Engineer: The target is a response regulator from Flavobacterium, possibly a single domain of it: MAVILEKTKILVYDKSGVFLRYFTKGISDCDFIAFSGTEGADFSLYDYNLILFVADNEINLNEFFKLLNSRVQILFASSLKNNPEDIEELKSWFDIKFININGTKKEVILQLRFHLNQYSKKRLNAQVYI

The starting design is a minibinder of 91 residues: SLASKIREVFEALMDVVKGVFDKSKKAVKALVKFLLRQLKQALKDDPEASEKAEELIEAVENAEFENVEEFMEFLAEMEEELIEAVEENRQ

Co-folded model of the target and the binder:
């Protein structure tokens, strides 16, 4: 008997909206929901499977650090090249993955797809005996 | 303002550091350097503040500390140095 998982729900922090549109068009088997900042009293991060945080050149990283404490997995997307040793250390201690958005649209979508596939495998393994 | 945004970011960072410090000093350093690299990029149009951020990255790399209180004082000094650098360029 196969188990059918619900679509992965991804909360997207993307102030420009450009990458939200990219991802929504390029990946049809996930729900990408914009974080607007005006969510009502019923809002809960725990209604979502993943957070996609698109960092731009602004100093508004306080939201990112607050999300690190939430225990919801974060995909951090930015144009900045990071020190690989620091990235590995962060991945050891936080539930975070990194996407570099400097490449082509296709390359960025492939990175996102890779992480989503890994997430889906983890979810399926946790719920299914065969 | 830019200074108030820096204060907010450091406050949020300090909350995360308190939760991780006893588990891994490497993770704490990696997190602080990650923040400083993002700040340096955001401050690239302000050469003095950007250079200060780079100096602070090196200071974190070389830092030795025995406990979380020492590290928090170190972070507080870094915050003040960045704010001072940003505010001087508003003259």
């Amino acid at each position: 008997m196969a188990v059918i998982l619900e679509k992965t729900k991804i909360l997207v922090y993307d102030k420009s909206g450009v990458f939200l549109r990219y991802f929504t068009k390029g990946i049809s088997d996930c729900d990408f929901i914009a974080f607007s900042g005006t969510e009502g009293a019923d809002f809960s991060l725990y209604d979502y499977n993943l957070i996609l945080f698109v960092a731009d050149n602004e100093i508004n990283l306080n939201e990112f650090f607050k999300l690190l404490n939430s225990r919801v997995q974060i995909l951090f997307a930015s144009s900045l090249k990071n020190n690989p040793e620091d990235i590995e250390e962060l991945k050891s201690w936080f539930d975070i993955k990194f996407i570099n958005i400097n490449g082509t649209k296709k390359e960025v979508i492939l990175q996102l797809r890779f992480h989503l596939n890994q997430y889906s495998k983890k979810r399926l393994n946790a719920q299914v005996y065969i | 303002s830019l200074a108030s945004k820096i204060r907010e970011v450091f406050e949020a960072l300090m909350d995360v550091v308190k939760g991780v410090f006893d588990k891994s000093k490497k993770a704490v350093k990696a997190l602080v350097k990650f923040l400083l690299r993002q700040l340096k990029q955001a401050l690239k149009d302000d050469p003095e503040a950007s250079e200060k951020a780079e100096e602070l990255i090196e200071a974190v790399e070389n830092a030795e500390f025995e406990n979380v209180e020492e590290f928090m004082e170190f972070l507080a000094e870094m915050e003040e140095e960045l704010i001072e650098a940003v505010e001087e360029n508003r003259q």

Where do they meet?

Analyst: The binder's first two helices cover a largely hydrophobic target surface that includes Ile59, Leu61, Phe65, Phe76, Leu90, Trp93 and Phe94. The target's Asn62, Asp86 and Glu89 supply polar contacts. Nothing here is measured; both structures and outcomes come from computational prediction.

Engineer: The first step changes binder Leu35 to Phe in helix 2, where the leucine rests on target Phe65. Does that weaken predicted binding?

Analyst: No, it looks unaffected, and the starting design remains the running best. The ring keeps target Phe65 and also reaches Leu61, with no evident benefit.

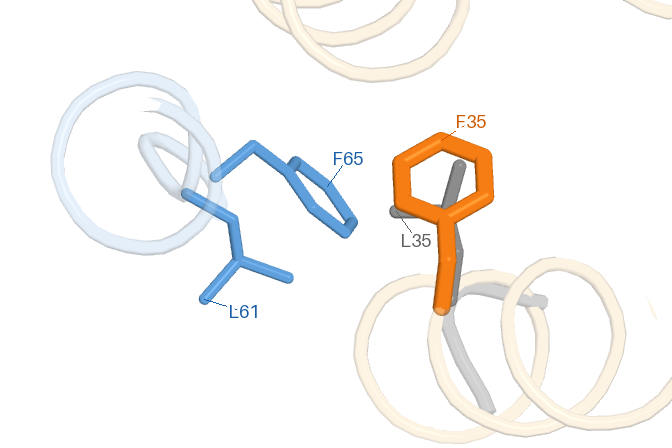
Binder Leu35 to Phe, with the old side chain in gray, the new one in orange, and target Leu61 and Phe65 in blue. The close-ups each come from a single predicted structure, whose polar contacts are dashed; a bond that most other predictions lack is treated as absent in the text.

Engineer: Binder Ala27, in helix 2, lies against target Trp93. With Ala27 to Val, is the binder expected to hold more firmly?

Analyst: Yes, far more firmly, and this becomes the running best. Valine meets the same tryptophan, and its two extra methyl groups probably cover the broad ring better. The gain comes even though binder Ser24 loses its hydrogen bond to target Glu89.

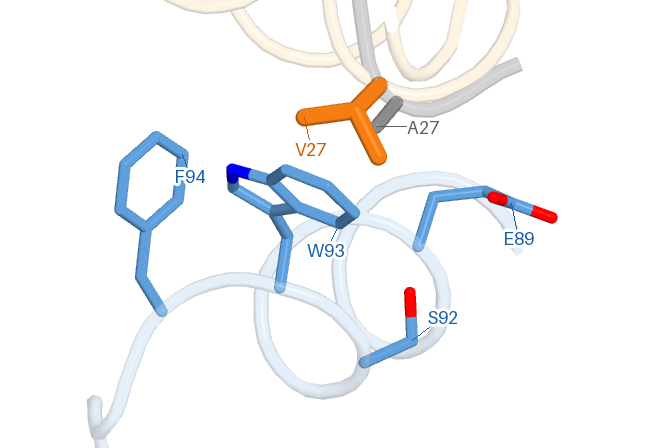
Binder Ala27 to Val, with target Glu89, Trp93 and Phe94.

Engineer: In helix 1, binder Ala12 touches target Asn62. Is predicted binding preserved, improved or reduced after Ala12 to His?

Analyst: Reduced, so alanine stays. Histidine keeps target Asn62 and adds Lys66, which does not explain the decline. A bulky polar ring may simply fit poorly this close to the target.

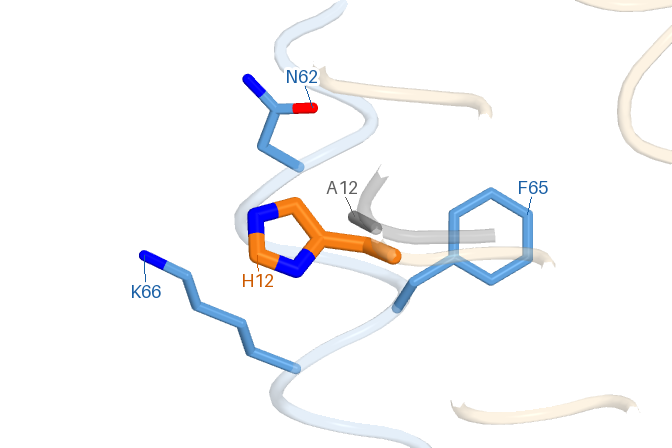
Binder Ala12 to His, beside target Asn62, Phe65 and Lys66.

Engineer: Binder Lys23, in helix 1, leans on target Trp93. Is modelled binding stronger or weaker with Lys23 to Gln?

Analyst: Neither; it is about equal, and the change is not kept. Glutamine lies on the same ring, suggesting that this contact does not need a positive charge.

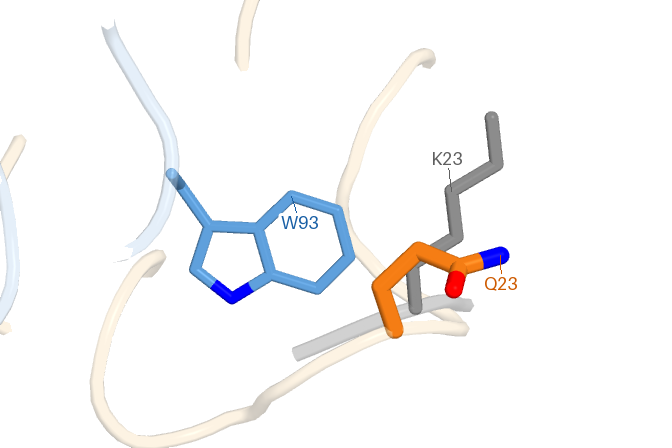
Binder Lys23 to Gln, next to target Trp93.

Engineer: The next step combines Lys33 to Arg, Arg37 to Ser and Gln38 to Phe in binder helix 2. Lys33 and Arg37 both form salt bridges with target Asp86, and Arg37 also touches target Asn83. Gln38 contacts target Leu61 and Phe76 and hydrogen-bonds to Asn82. Do these changes loosen the predicted hold?

Analyst: No, it becomes firmer, and all three enter the running best. Arg33 keeps the salt bridge, Ser37 only grazes target Leu80, and Phe38 settles against target Leu61 and Leu80. Binder Lys5 also gains a salt bridge to target Glu58. Placing an aromatic ring against two leucines plausibly helps, but the credit cannot go to any one change.

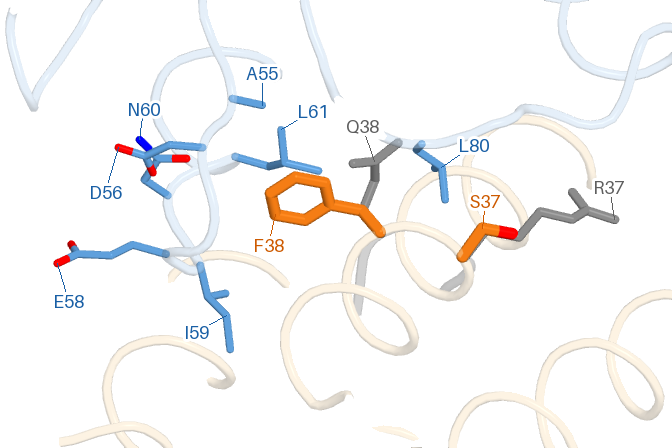
Binder Gln38 to Phe and Arg37 to Ser, with target residues including Glu58, Ile59, Leu61 and Leu80.

Engineer: With binder Phe38 now on target Leu61 and Leu80, does Phe38 to Met weaken predicted binding?

Analyst: Yes, it does, so phenylalanine stays. Methionine reaches both leucines and target Phe76, but contacts elsewhere go, including binder Lys5's salt bridge. Both side chains are hydrophobic, so the ring's shape and rigidity may be what matters.

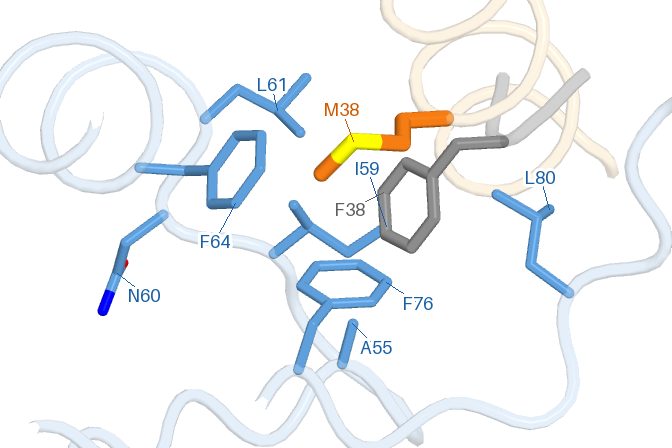
Binder Phe38 to Met, with target residues including Leu61, Phe76 and Leu80.

Engineer: Binder Leu31, in helix 2, sits against target Leu90 and Phe94. Would Leu31 to Val give a firmer modelled hold?

Analyst: No, a far weaker one, and leucine is retained. Valine reaches only target Phe94. Binder Ala30 also loses target Leu90, and binder Phe34 loses target Phe76. The shorter side chain probably leaves a gap that disturbs the neighboring packing.

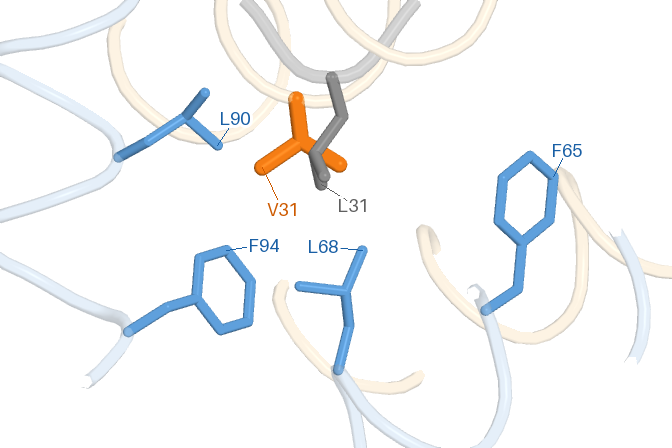
Binder Leu31 to Val, among target Phe65, Leu68, Leu90 and Phe94.

Engineer: Binder Leu35 still rests on target Phe65. Does Leu35 to Ala preserve, improve or reduce computed binding?

Analyst: It preserves it, and the running best is unchanged. Alanine still touches target Phe65, and binder Phe34 now does too, perhaps making up for the lost bulk.

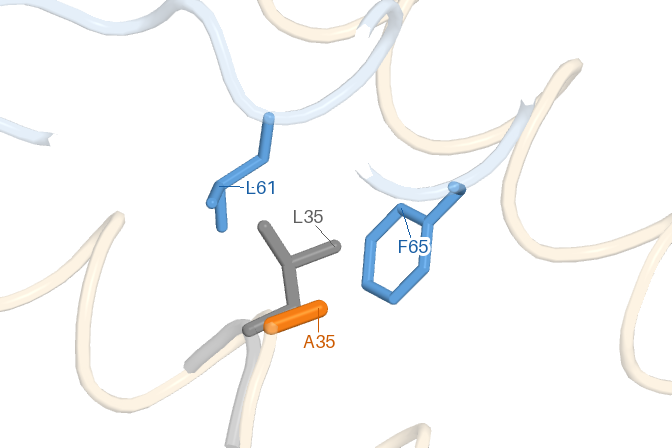
Binder Leu35 to Ala, with target Leu61 and Phe65.

Engineer: At that same contact with target Phe65, binder Leu35 to Phe comes up again, now on the current running best. Is predicted binding stronger or weaker?

Analyst: Much weaker, so leucine stays. The ring touches target Phe65, while binder Leu31 trades target Phe94 for Phe65 and binder Lys5 loses its salt bridge. This change is harmless in the starting design, so the surroundings seem to matter. With binder Phe38 now one helical turn away, there may be no room for another ring.

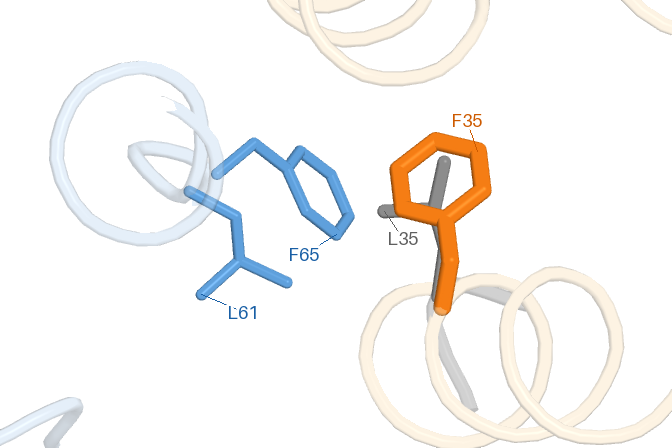
Binder Leu35 to Phe, beside target Leu61 and Phe65.

Engineer: Binder Ser37 only brushes target Leu80. Does Ser37 to Phe reduce the expected hold?

Analyst: Yes, the hold is reduced, and serine remains. The ring merely skims target Leu80 and Asn82, and binder Lys5's salt bridge is lost. Most likely it adds hydrophobic surface with nowhere to bury it.

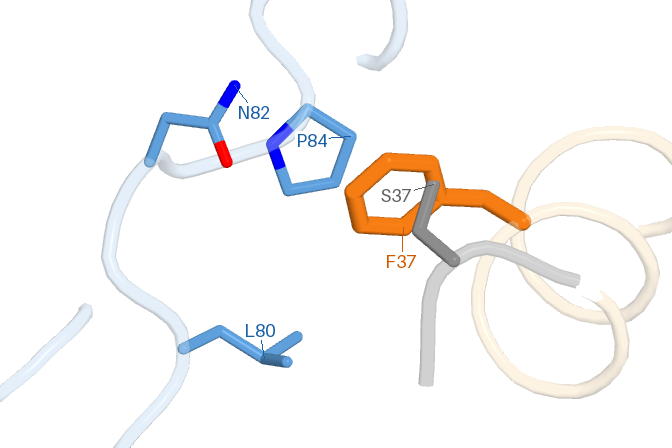
Binder Ser37 to Phe, near target Leu80, Asn82 and Pro84.

Engineer: Next come binder Lys26 to Ile, Leu35 to Ile and Ser37 to Lys, all in helix 2. The old residues touch target Glu89, Phe65 and, faintly, Leu80, respectively. Does the combination weaken predicted binding?

Analyst: Yes, greatly, and none of it is kept. Ile26 stays on target Glu89, Ile35 meets target Leu61 and Phe65, and Lys37 lies on target Leu80. In helix 1, binder Val9 loses target Phe65 and binder Ala12 loses target Asn62. The two helices may sit less well together on the target, but no single change can be blamed.

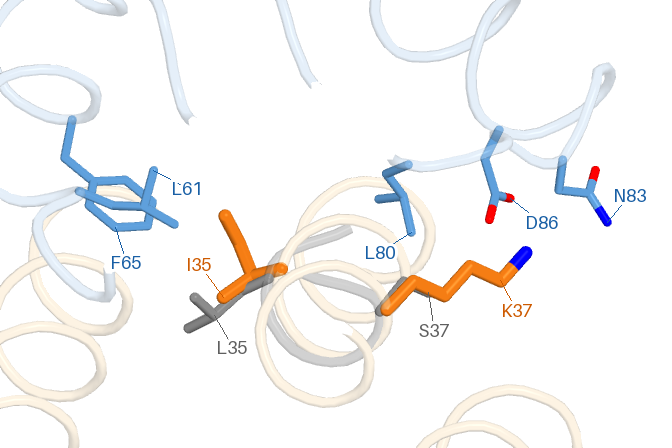
Binder Leu35 to Ile and Ser37 to Lys, with target Leu61, Phe65, Leu80 and Asp86.

Engineer: Binder Val9, in helix 1, contacts target Leu61 and Phe65. With Val9 to Ser, would the predicted hold be firmer?

Analyst: Yes, firmer, and Ser9 joins the running best. It hydrogen-bonds to target Asn60 and to the backbone of target Leu61, while binder Lys5 leaves target Glu58 for Asn60. A small hydroxyl probably suits this loop because it satisfies polar groups that valine cannot.

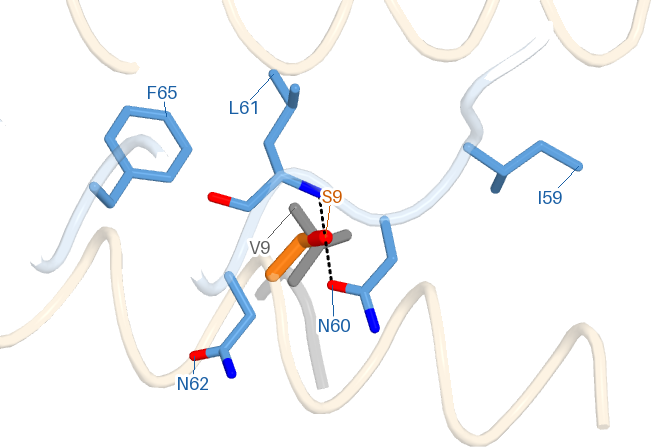
Binder Val9 to Ser, with target Asn60, Leu61, Asn62 and Phe65.

Engineer: Binder Gly19, in helix 1, has no lasting contact with the target. Is modelled binding preserved, improved or reduced by Gly19 to Glu?

Analyst: Preserved, and the running best stands. Glutamate only just reaches target Asn69, so the position seems peripheral.

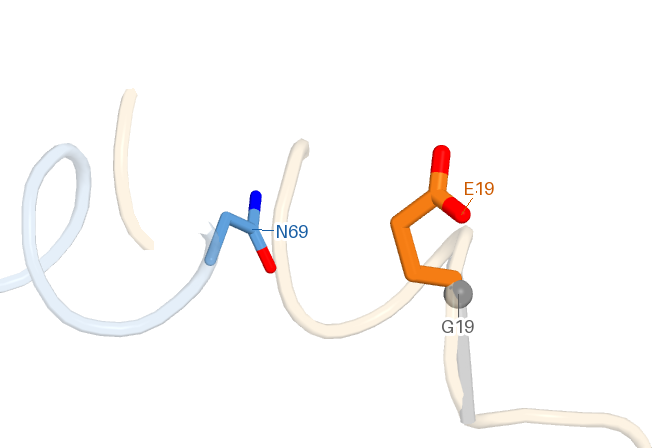
Binder Gly19 to Glu, near target Asn69.

Engineer: Another step combines binder Lys5 to Asn, Gln41 to His and Met78 to Leu. Lys5, in helix 1, touches target Asn60. Gln41, in helix 2, hydrogen-bonds to target Ser79 and rests on Leu80. Met78, in helix 4, has no consistent target partner. Is predicted binding stronger or weaker?

Analyst: About equal, so none carries forward. Asn5 hydrogen-bonds to target Asn60 and touches Ile59, His41 reproduces the glutamine's contacts, and Leu78 stays out of the interface. The added hydrogen bond brings no clear gain in this combination.

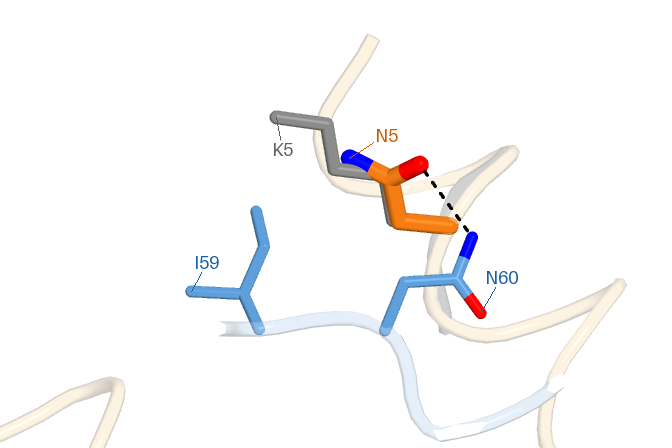
Binder Lys5 to Asn, with target Ile59 and Asn60.

Engineer: Now take binder Glu8 to Lys in helix 1, with Phe34 to Met and Leu35 to Ala in helix 2. Glu8 hydrogen-bonds to target Asn60 and touches Asn62. Phe34 nestles among target Leu61, Phe64, Phe76, Leu80, Leu90 and Phe98, and Leu35 meets target Leu61 and Phe65. Does this reduce the computed hold?

Analyst: Yes, it does, and the changes are dropped. Of those target partners, Lys8 keeps only Asn62, Met34 keeps Phe64, Leu90 and Phe98, and Ala35 keeps Phe65. Binder Ser9 also loses its bond to target Asn60. Since Ala35 alone is tolerated in an earlier design, a less well filled pocket and the lost hydrogen bonds are likelier causes, though they cannot be separated.

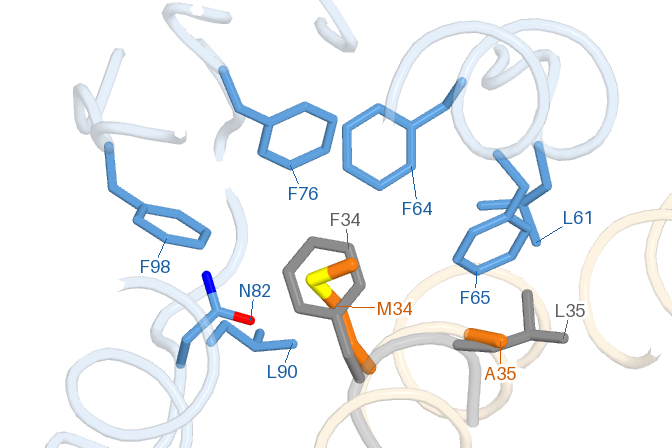
Binder Phe34 to Met and Leu35 to Ala, among target Leu61, Phe64, Phe65, Phe76, Leu90 and Phe98.

Engineer: Binder Lys26 lies along target Glu89. Does Lys26 to Asn weaken predicted binding?

Analyst: No, it looks unaffected, and lysine stays. Asparagine touches the same glutamate, so the charge apparently contributes little.

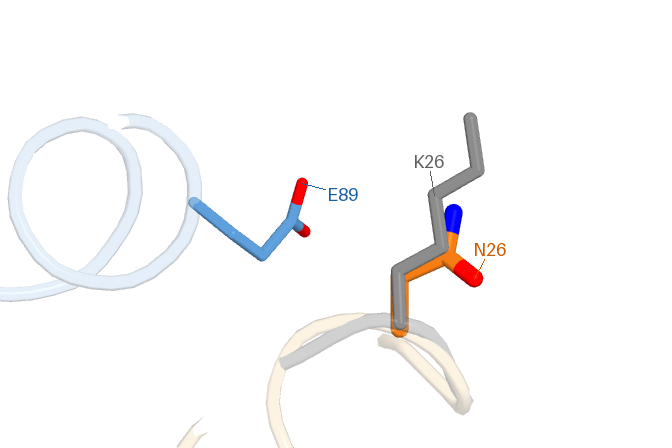
Binder Lys26 to Asn, beside target Glu89.

Engineer: Binder Ser24, in the loop between the first two helices, hydrogen-bonds to target Glu89 in the running best. Would Ser24 to Arg make the modelled hold firmer?

Analyst: No, about as firm as before, so serine stays. Arginine forms a salt bridge with target Glu89 and leans on Trp93, but binder Val27 and Ala30 lose touch with that glutamate. The gains and losses may cancel.

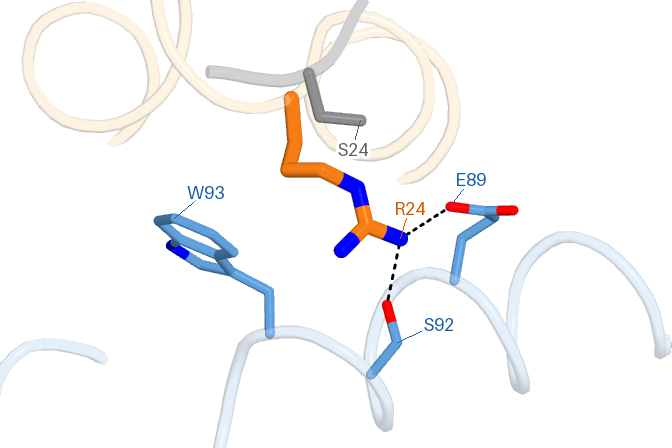
Binder Ser24 to Arg, with target Glu89, Ser92 and Trp93.

Engineer: Which design is best overall?

Analyst: The one carrying Val9 to Ser, Ala27 to Val, Lys33 to Arg, Arg37 to Ser and Gln38 to Phe. It is predicted to bind far better than the start, and its interface is modelled with confidence.

Its sequence is: SLASKIRESFEALMDVVKGVFDKSKKVVKALVRFLLSFLKQALKDDPEASEKAEELIEAVENAEFENVEEFMEFLAEMEEELIEAVEENRQ

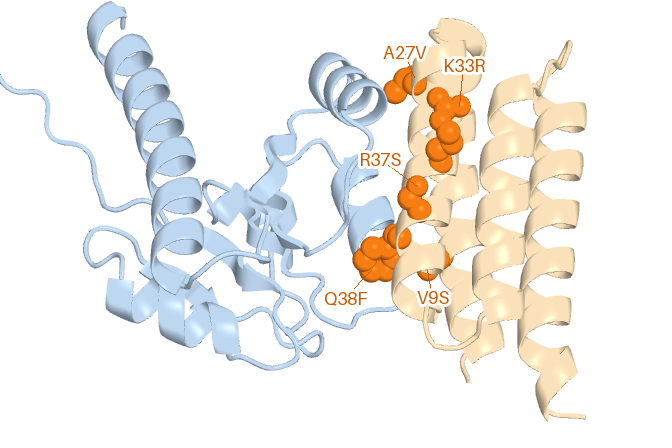
The whole final complex, with the target in pale blue, the binder in pale orange and the side chains that differ from the start as orange spheres.

Engineer: What does this target want from a binder?

Analyst: The predictions favor a well-fitted hydrophobic face on binder helix 2. That means valine at 27 against target Trp93, leucine at 31 reaching target Leu90 and Phe94, and phenylalanine at 38 beside target Leu61. Binder Phe34 fills an aromatic-rich pocket, though no step isolates its contribution. Around this core, they favor serine at binder position 9 for hydrogen bonds to target Asn60 and the Leu61 backbone, and the best design retains a positive residue at 33 opposite target Asp86.

Binder positions 19, 23, 24 and 26 tolerate the single polar changes tried. The predictions disfavor valine at 31, methionine at 38, histidine at 12 and phenylalanine at 37. Position 35 accepts leucine or alanine, but phenylalanine there is best avoided in a design that already carries Phe38.